Nanobody design against Mini-ribonuclease 3

The target is Mini-ribonuclease 3, a bacterial enzyme involved in ribosomal RNA maturation. The site is a short loop and the helices around it, a surface that mixes exposed backbone with nonpolar and charged side chains.

Target sequence: MSSGENWKEWSNFGLAYLGDAIYELWCRQYALQRSQNASQVHQWVVELVRCQTQSKLASLWSGMLSEEELQVFQRGKNQKPQTRPKHATVEEYRMATGFECVIGYWHLEQRDRLNEMMHLPESRKLIEAHTAEI

Starting binder, a 118-residue nanobody (VHH): EVQLVESGGGLVQPGRSLTLSCAASGFTFDLAAYGWYRQAPGKQRELVAAIGYDKTIYADSVKGRFTISRDNAKNSIYLQMNSLRPEDTALYYCARINLRRLNEPSVWGQGTQVTVSS

Predicted starting complex, target first:
Amino acid sequence: MSSGENWKEWSNFGLAYLGDAIYELWCRQYALQRSQNASQVHQWVVELVRCQTQSKLASLWSGMLSEEELQVFQRGKNQKPQTRPKHATVEEYRMATGFECVIGYWHLEQRDRLNEMMHLPESRKLIEAHTAEI
Amino acid sequence: EVQLVESGGGLVQPGRSLTLSCAASGFTFDLAAYGWYRQAPGKQRELVAAIGYDKTIYADSVKGRFTISRDNAKNSIYLQMNSLRPEDTALYYCARINLRRLNEPSVWGQGTQVTVSS
């Protein structure tokens, strides 16, 4: 019996906390495939995990999500912020939180979905633009 | 659950304009995508326009003449139809959609009739 595997049993904090780690893992693998320079890898990962970058991906994806994925996203987006990054708007932070909640949900329920969504042409273009400028 | 109610259809002369409205109820309106579809007599239902969070899609036959929009405060989707032609005559449906699966809307409205005739 899978205890804690049903996404509805997880708090919004738990889903976002898990999703943050899963997304950063993807970003680190992406950067390491393209460079072995530690400084460059770090700079790319920092740029990709920024609240602003997550918000742009979330906006791109929202019209492509299933009804269950939208519920998870909205639940995460409705979470009251405890601390907001200095250079992010309230809306960017809320979108990023919903983004992380959905990724946490995918890790529990649909392990292939993050990779599928990150390989969409629109997602790849956005990621490449944010790493080309560094 | 999501429910969709269209309004604004009617009889109009060619070259005139008409605005269709779709009132949506249910969870996640702001994040979801919606579309307008139409079905002429004896034809299959076809996409007219779709709108997501910040993205729009139009069928080639209506580009430059029709505009889809949304008002998240009113949970409403609109289709502004300008320069109407007799071939625009159809039953128009509002739908809740996934932008990656435009042929598989999750919820349909009941439809509103648009007739373009002299």
């Amino acid at each position: 019996m899978s205890s804690g595997e049903n996404w509805k049993e997880w708090s919004n904090f738990g889903l976002a906390y898990l999703g943050d780690a899963i997304y950063e893992l993807w970003c680190r693998q992406y950067a390491l495939q393209r460079s072995q320079n530690a400084s460059q890898v770090h700079q790319w990962v920092v740029e990709l995990v920024r609240c602003q970058t997550q918000s742009k991906l979330a906006s791109l994806w929202s019209g492509m999500l299933s009804e269950e994925e939208l519920q998870v996203f909205q639940r995460g987006k409705n979470q009251k912020p405890q601390t907001r990054p200095k250079h992010a708007t309230v809306e960017e932070y809320r979108m990023a939180t919903g983004f992380e909640c959905v990724i946490g949900y995918w890790h529990l329920e649909q392990r292939d979905r993050l990779n599928e969504m990150m390989h969409l042409p629109e997602s790849r273009k956005l990621i490449e633009a944010h790493t080309a400028e560094i | 659950e999501v429910q969709l109610v269209e309004s604004g259809g009617g009889l109009v002369q060619p070259g005139r304009s008409l605005t269709l409205s779709c009132a949506a109820s249910g969870f996640t309106f702001d994040l979801a995508a919606y579309g307008w579809y139409r079905q002429a007599p004896g034809k299959q239902r076809e996409l007219v326009a779709a709108i997501g969070y910040d993205k729009t899609i139009y069928a080639d036959s209506v580009k430059g003449r029709f505009t889809i929009s949304r008002d998240n405060a009113k949970n409403s989707i609109y289709l502004q139809m300008n320069s109407l032609r007799p071939e625009d005559t159809a039953l128009y449906y509002c739908a809740r959609i996934n932008l990656r699966r435009l042929n598989e809307p999750s919820v349909w409205g009941q439809g509103t009739q648009v007739t373009v005739s002299s």

All structures and binding effects here are computed estimates, and none has been tested experimentally. Residues are numbered sequentially along each chain, not by an antibody scheme. Each candidate is made from and compared with the working design, meaning the best design so far.

1. The first candidate combines Asp54Leu in CDR2 with Ile97Ala and Leu99Ile in CDR3. Asp54 grazes target Ser59 and Ile97 grazes target Gly63, while Leu99 rests against Gly63 and shares a backbone-to-backbone hydrogen bond with it. Together the mutations are predicted to hurt binding badly, and the starting design stays. The model cannot place this candidate reliably. Isoleucine branches next to the backbone and might hinder the close approach to Gly63, but the three effects cannot be separated.

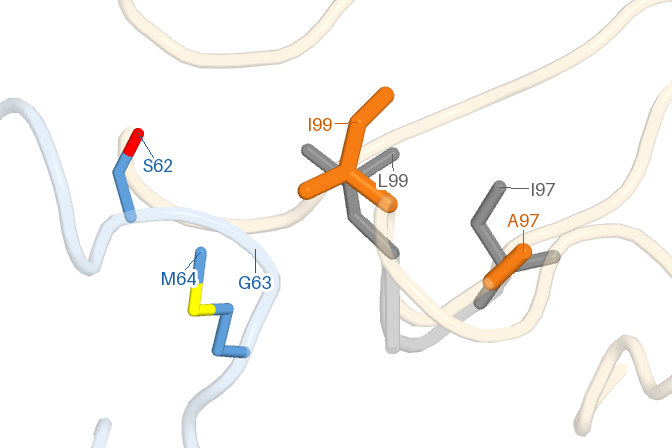
Leu99Ile and Ile97Ala near target Ser62, Gly63 and Met64, with old side chains in gray, new ones in orange and target residues in blue. Only one of the repeated predictions is pictured each time, with dashes for its possible hydrogen bonds; the description keeps to bonds found in a majority of the models.

2. Tyr53Leu replaces a CDR2 residue that lies against target Ser59 and Met95 and hydrogen-bonds to Glu91. The mutation makes the nanobody bind worse in the prediction and is dropped. No dependable complex emerges, so the new contacts are unknown. Leucine is nonpolar, but its short, forked side chain may fit the surface around Met95 poorly.

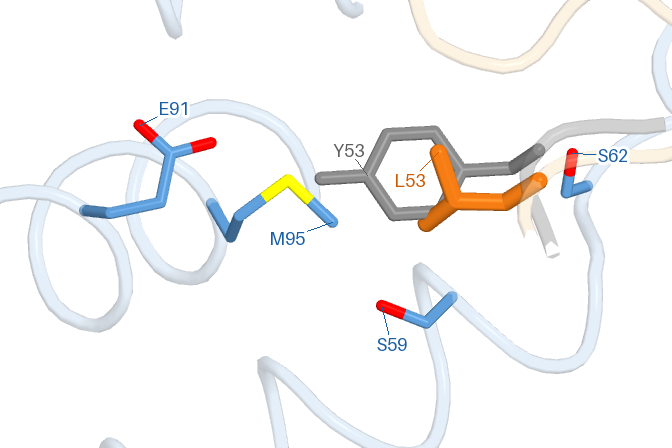
Tyr53Leu beside target Ser59, Ser62, Glu91 and Met95.

3. Asn98Leu changes a CDR3 residue that sits against target Met64 and hydrogen-bonds to its backbone. The predicted effect on binding is strongly unfavorable, and Asn98 stays. The candidate's position on the target is uncertain. Leucine is close to asparagine in size but has no polar group, so it probably leaves the target's exposed backbone without a partner.

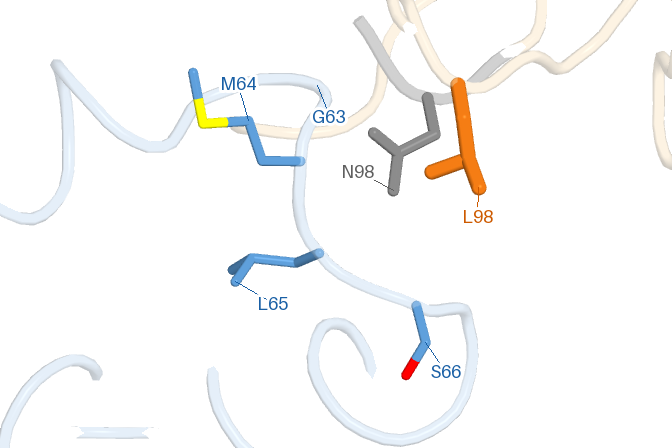
Asn98Leu beside target Gly63, Met64, Leu65 and Ser66.

4. Next is Ser106Asn in CDR3, where the serine hydrogen-bonds to target Glu67. It is expected to hurt binding and is not kept. The model settles on no clear binding arrangement. Asparagine can also donate hydrogen bonds, so the difficulty may be its greater size near Glu67, which also pairs with binder Arg96.

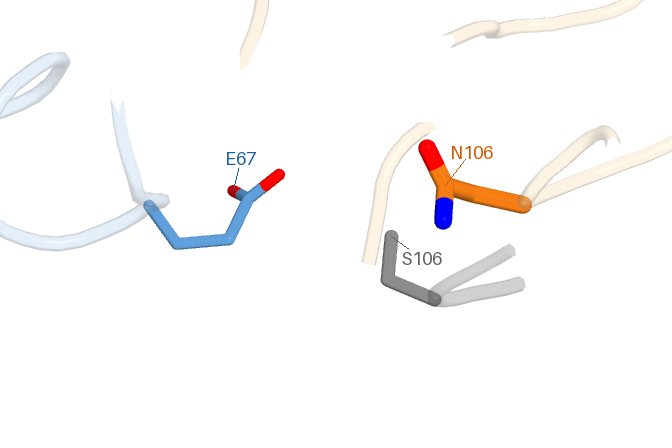
Ser106Asn with target Glu67.

5. Gly52Ser adds a small side chain at a CDR2 position with no consistent target contact. It makes the nanobody bind better in the model, and this candidate becomes the working design. Ser52 brushes target Gly63, and binder Leu31 gains contact with target Ser62. At target Glu67, binder Arg96 loses its close packing but keeps its salt bridge, and binder Ser106 loses its hydrogen bond. Serine is less flexible than glycine, so it may help by steadying CDR2 more than through its own light contact.

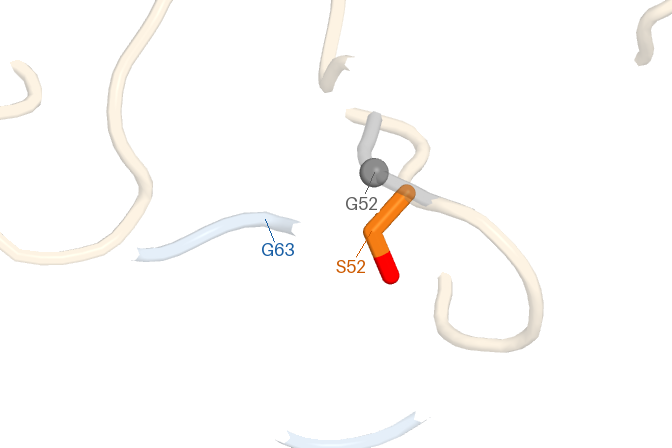
Gly52Ser with target Gly63.

6. Asp54Asn removes the charge from the CDR2 residue that grazes target Ser59, while preserving its shape. The computed effect on binding is unfavorable, so the working design stands. Asn54 lightly touches target Ser59 and Leu60, binder Phe27 meets target Gln71, and binder Ser106 recovers its hydrogen bond to target Glu67. These gains do not explain the decline, which may reflect the missing negative charge.

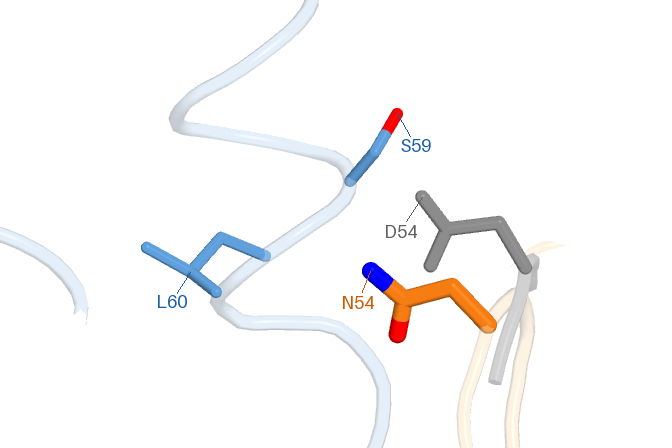
Asp54Asn near target Ser59 and Leu60.

7. Consider Arg96Tyr, Arg100His and Ser106Gly, all in CDR3. Arg96 forms the salt bridge with target Glu67, Arg100 leans on target Met64, and Ser106 only just reaches Glu67. The set is predicted to hurt binding severely and is discarded. No reliable placement is found. Losing the salt bridge is a plausible cause, although the shorter side chain at 100 and the extra flexibility at 106 could also contribute.

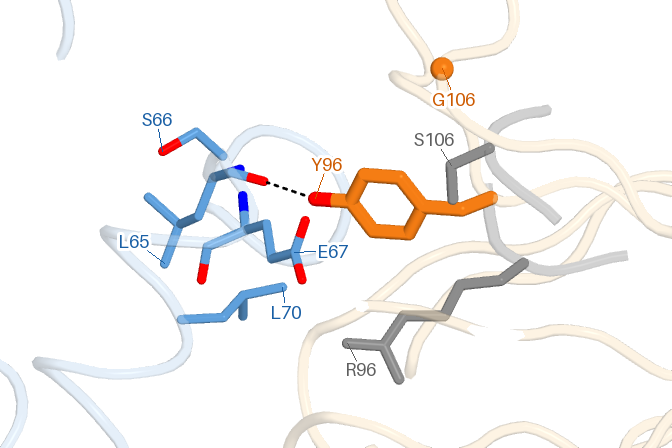
Arg96Tyr and Ser106Gly near target Leu65, Ser66, Glu67 and Leu70.

8. Tyr34Phe removes a hydroxyl from a CDR1 residue that has no persistent contact with the target. It makes predicted binding much worse, and Tyr34 stays. Phe34 makes no steady contact either, but binder Leu31 loses its packing against target Gln74. The hydroxyl may support the binding loops from within the nanobody, though the contacts alone hardly account for so large an effect.

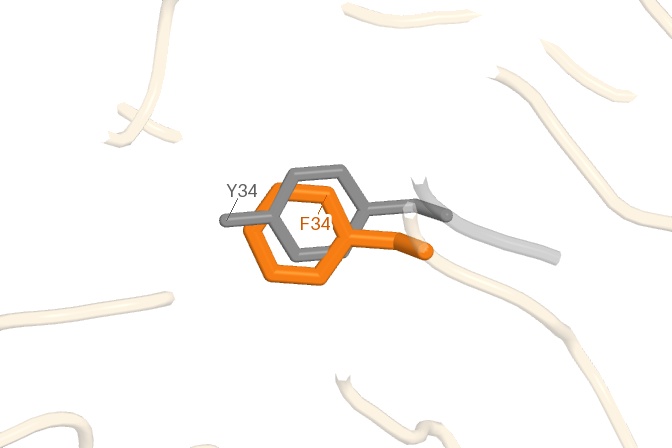
Tyr34Phe, with no target residue close enough to be drawn.

9. Thr28His, Asp30Tyr and Tyr53Trp enlarge side chains in CDR1 and CDR2. Thr28 contacts target Leu70 and Gln74, Asp30 forms a salt bridge with target Lys77, and Tyr53 meets target Ser59, Glu91 and Met95. Their joint effect on modeled binding is strongly unfavorable, and none is carried forward. The complex is too uncertain to read contacts from. The added bulk may crowd the interface, but no single mutation can be blamed.

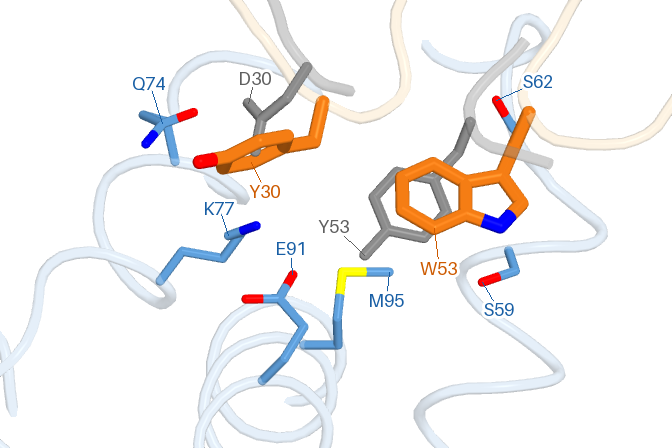
Tyr53Trp and Asp30Tyr with target Ser59, Ser62, Gln74, Lys77, Glu91 and Met95.

10. Now take Ala32Thr, at a CDR1 position in glancing contact with target Leu70. It is predicted to hurt binding greatly and is set aside. The model gives no trustworthy placement. The position may lack room for a branched side chain, which could displace neighboring binder Leu31 from the target.

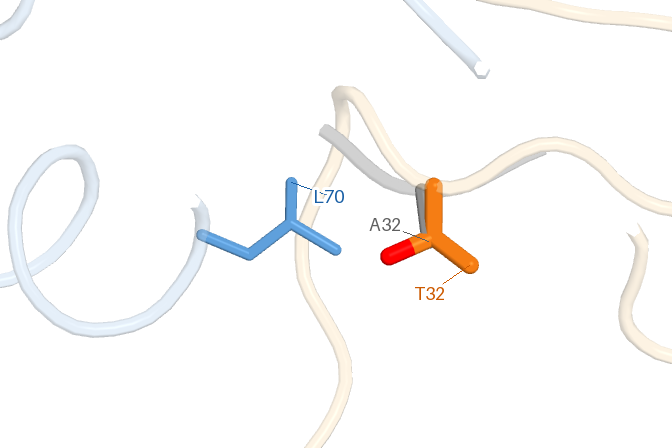
Ala32Thr with target Leu70.

11. Arg100Tyr puts an aromatic ring in place of the CDR3 arginine that lies along target Met64. It makes the nanobody bind far worse by prediction, so Arg100 stays. How this candidate would sit on the target is unresolved. Arginine's long, flexible chain may follow the methionine surface in a way that a rigid ring cannot.

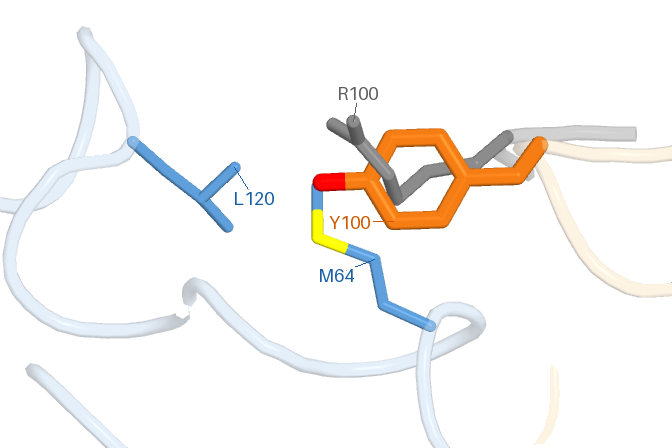
Arg100Tyr near target Met64 and Leu120.

12. Ala32Ser, Asp54Leu and Leu99Phe change one position in each CDR. Ala32 and Asp54 skim target Leu70 and Ser59, respectively, and Leu99 holds target Gly63 through packing and a backbone hydrogen bond. The expected effect on binding is strongly unfavorable, leaving the working design unchanged. No credible complex is available to show why. A new hydroxyl at 32, a lost charge at 54 and a ring at 99 could each play a part.

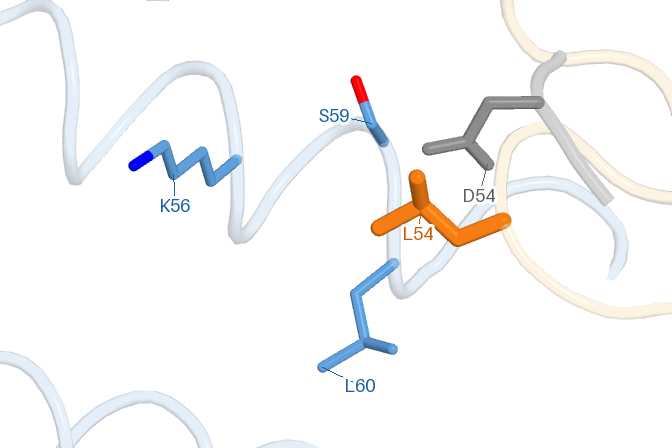
Asp54Leu near target Lys56, Ser59 and Leu60.

13. Asp54Ala trims the aspartate that grazes target Ser59 down to a methyl group. It hurts computed binding and is not adopted. Ala54 makes faint contact with target Ser59 and Leu60, and binder Asn98 adds a hydrogen bond to the backbone of target Leu65. Again the contacts do not explain the result. Since both alanine and asparagine fall short, the carboxylate itself probably contributes, perhaps through longer-range electrostatics or the shape of CDR2.

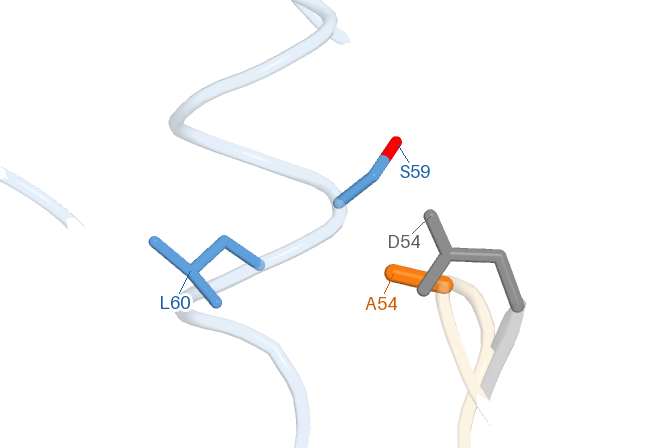
Asp54Ala near target Ser59 and Leu60.

14. Leu99Phe now appears alone, at the CDR3 residue that presses against target Gly63 and bonds to its backbone. It makes modeled binding much worse, and Leu99 stays. The candidate has no well-defined position on the target. Glycine has no side chain and lets the two backbones come close, an approach that a differently shaped residue at 99 may obstruct. This mutation could be enough to explain candidate 12.

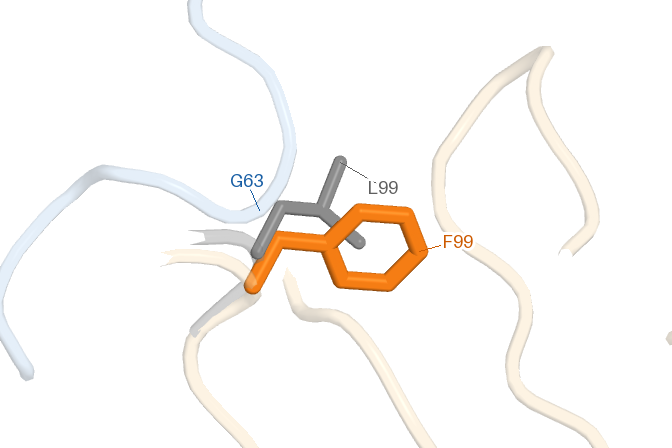
Leu99Phe with target Gly63.

15. Thr28Gly, Tyr53Phe and Arg96Glu come together. Thr28 rests on target Leu70 and Gln74, Tyr53 contacts target Ser59 and Met95 and bonds to Glu91, and Arg96 pairs with target Glu67. The predicted effect on binding is highly unfavorable, and all three are dropped. The model offers no firm arrangement. Reversing the charge that faces Glu67 probably causes repulsion, but the side chain at 28 and the hydroxyl at 53 disappear at the same time.

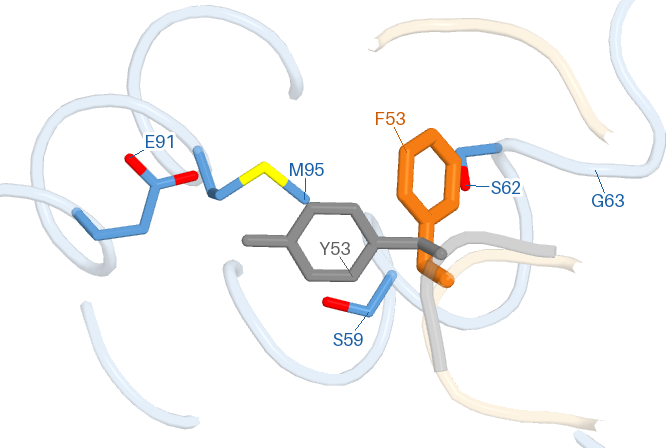
Tyr53Phe laid onto the working design's pose, with target Ser59, Ser62, Gly63, Glu91 and Met95.

16. With Asp54Tyr, a large ring replaces the aspartate that lightly touches target Ser59. It is expected to hurt binding sharply, so Asp54 stays. Unlike the asparagine and alanine variants, this one cannot be placed with confidence. Its larger decline suggests that bulk adds a penalty beyond the loss of charge.

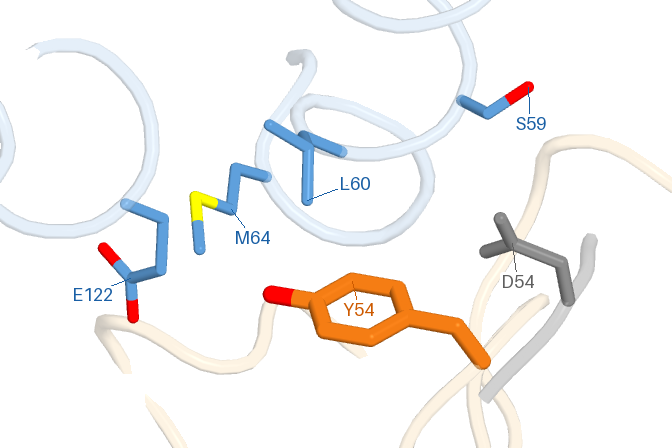
Asp54Tyr near target Ser59, Leu60, Met64 and Glu122.

17. Tyr53Met in CDR2 comes with Ile97Val and Arg101Tyr in CDR3. Tyr53 lies against target Ser59 and Met95 and bonds to Glu91, Ile97 grazes target Gly63, and Arg101 has no lasting target contact. The combination makes the nanobody bind better in the prediction and becomes the working design. Met53 keeps only the Met95 contact, Val97 still grazes Gly63, and Tyr101 has no steady partner on the target. Elsewhere, binder Asp54 settles against target Leu60, binder Lys55 forms a salt bridge with target Glu122, and binder Asn98 bonds to the backbone of target Leu65. The salt bridge from binder Asp30 to target Lys77 is lost. Flexible, unbranched methionine may let CDR2 seat more closely, but the gain belongs to the three mutations as a set.

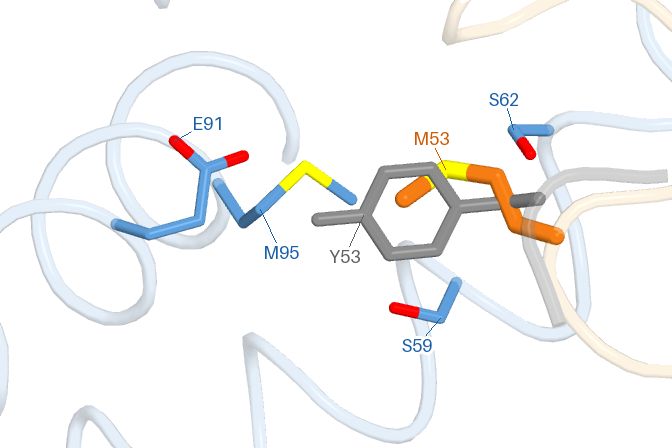
Tyr53Met beside target Ser59, Ser62, Glu91 and Met95.

The best design overall is candidate 17, which carries Gly52Ser, Tyr53Met, Ile97Val and Arg101Tyr. It is predicted to bind far better than the starting design, and confidence in its modeled interface is moderate.

Final sequence: EVQLVESGGGLVQPGRSLTLSCAASGFTFDLAAYGWYRQAPGKQRELVAAISMDKTIYADSVKGRFTISRDNAKNSIYLQMNSLRPEDTALYYCARVNLRYLNEPSVWGQGTQVTVSS

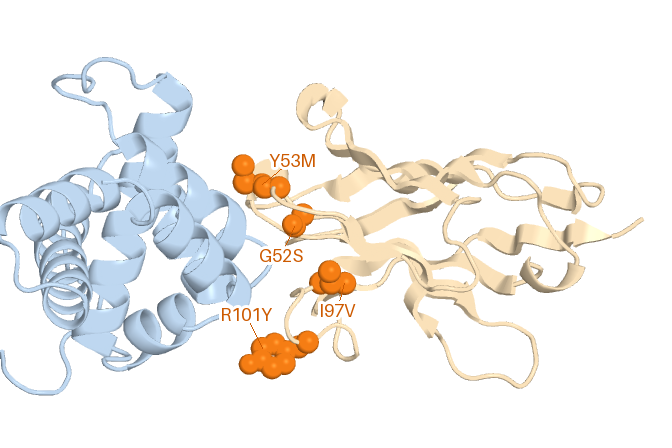
The whole final complex, with the target in pale blue, the binder in pale orange and the side chains that differ from the start as orange spheres.

The predictions favor a binder whose CDR3 fits closely against the target loop from Gly63 to Leu65. That calls for a small polar amide at binder position 98 to bond to the backbone, leucine at 99 against target Gly63, and a long, flexible arginine at 100 along target Met64, even though the like-charged target Arg113 is nearby. Binder Arg96 and Ser106 supply a positive charge and a small hydrogen-bond donor for target Glu67, although Arg96 is never changed alone.

In CDR2, the predictions favor serine over glycine at 52 and aspartate at 54, with binder Lys55 facing target Glu122. Methionine at 53 suits target Met95, at least alongside binder Val97 and Tyr101, and a hydrogen bond to target Glu91 appears dispensable in that setting. In CDR1, Thr28 covers target Leu70 and Gln74, Ala33 meets target Gly63, and the nonpolar Leu31 nestles among target Ser62, Phe73, Gln74, Lys77 and Met95. A small alanine at 32 and the tyrosine hydroxyl at 34 are preferred despite making little or no target contact.

The changes to avoid, on these predictions, are aromatic rings at binder positions 54, 99 and 100, leucine at 53 or 98, larger side chains at 32 or 106, and loss of the charge at 54 or, less certainly, at 96.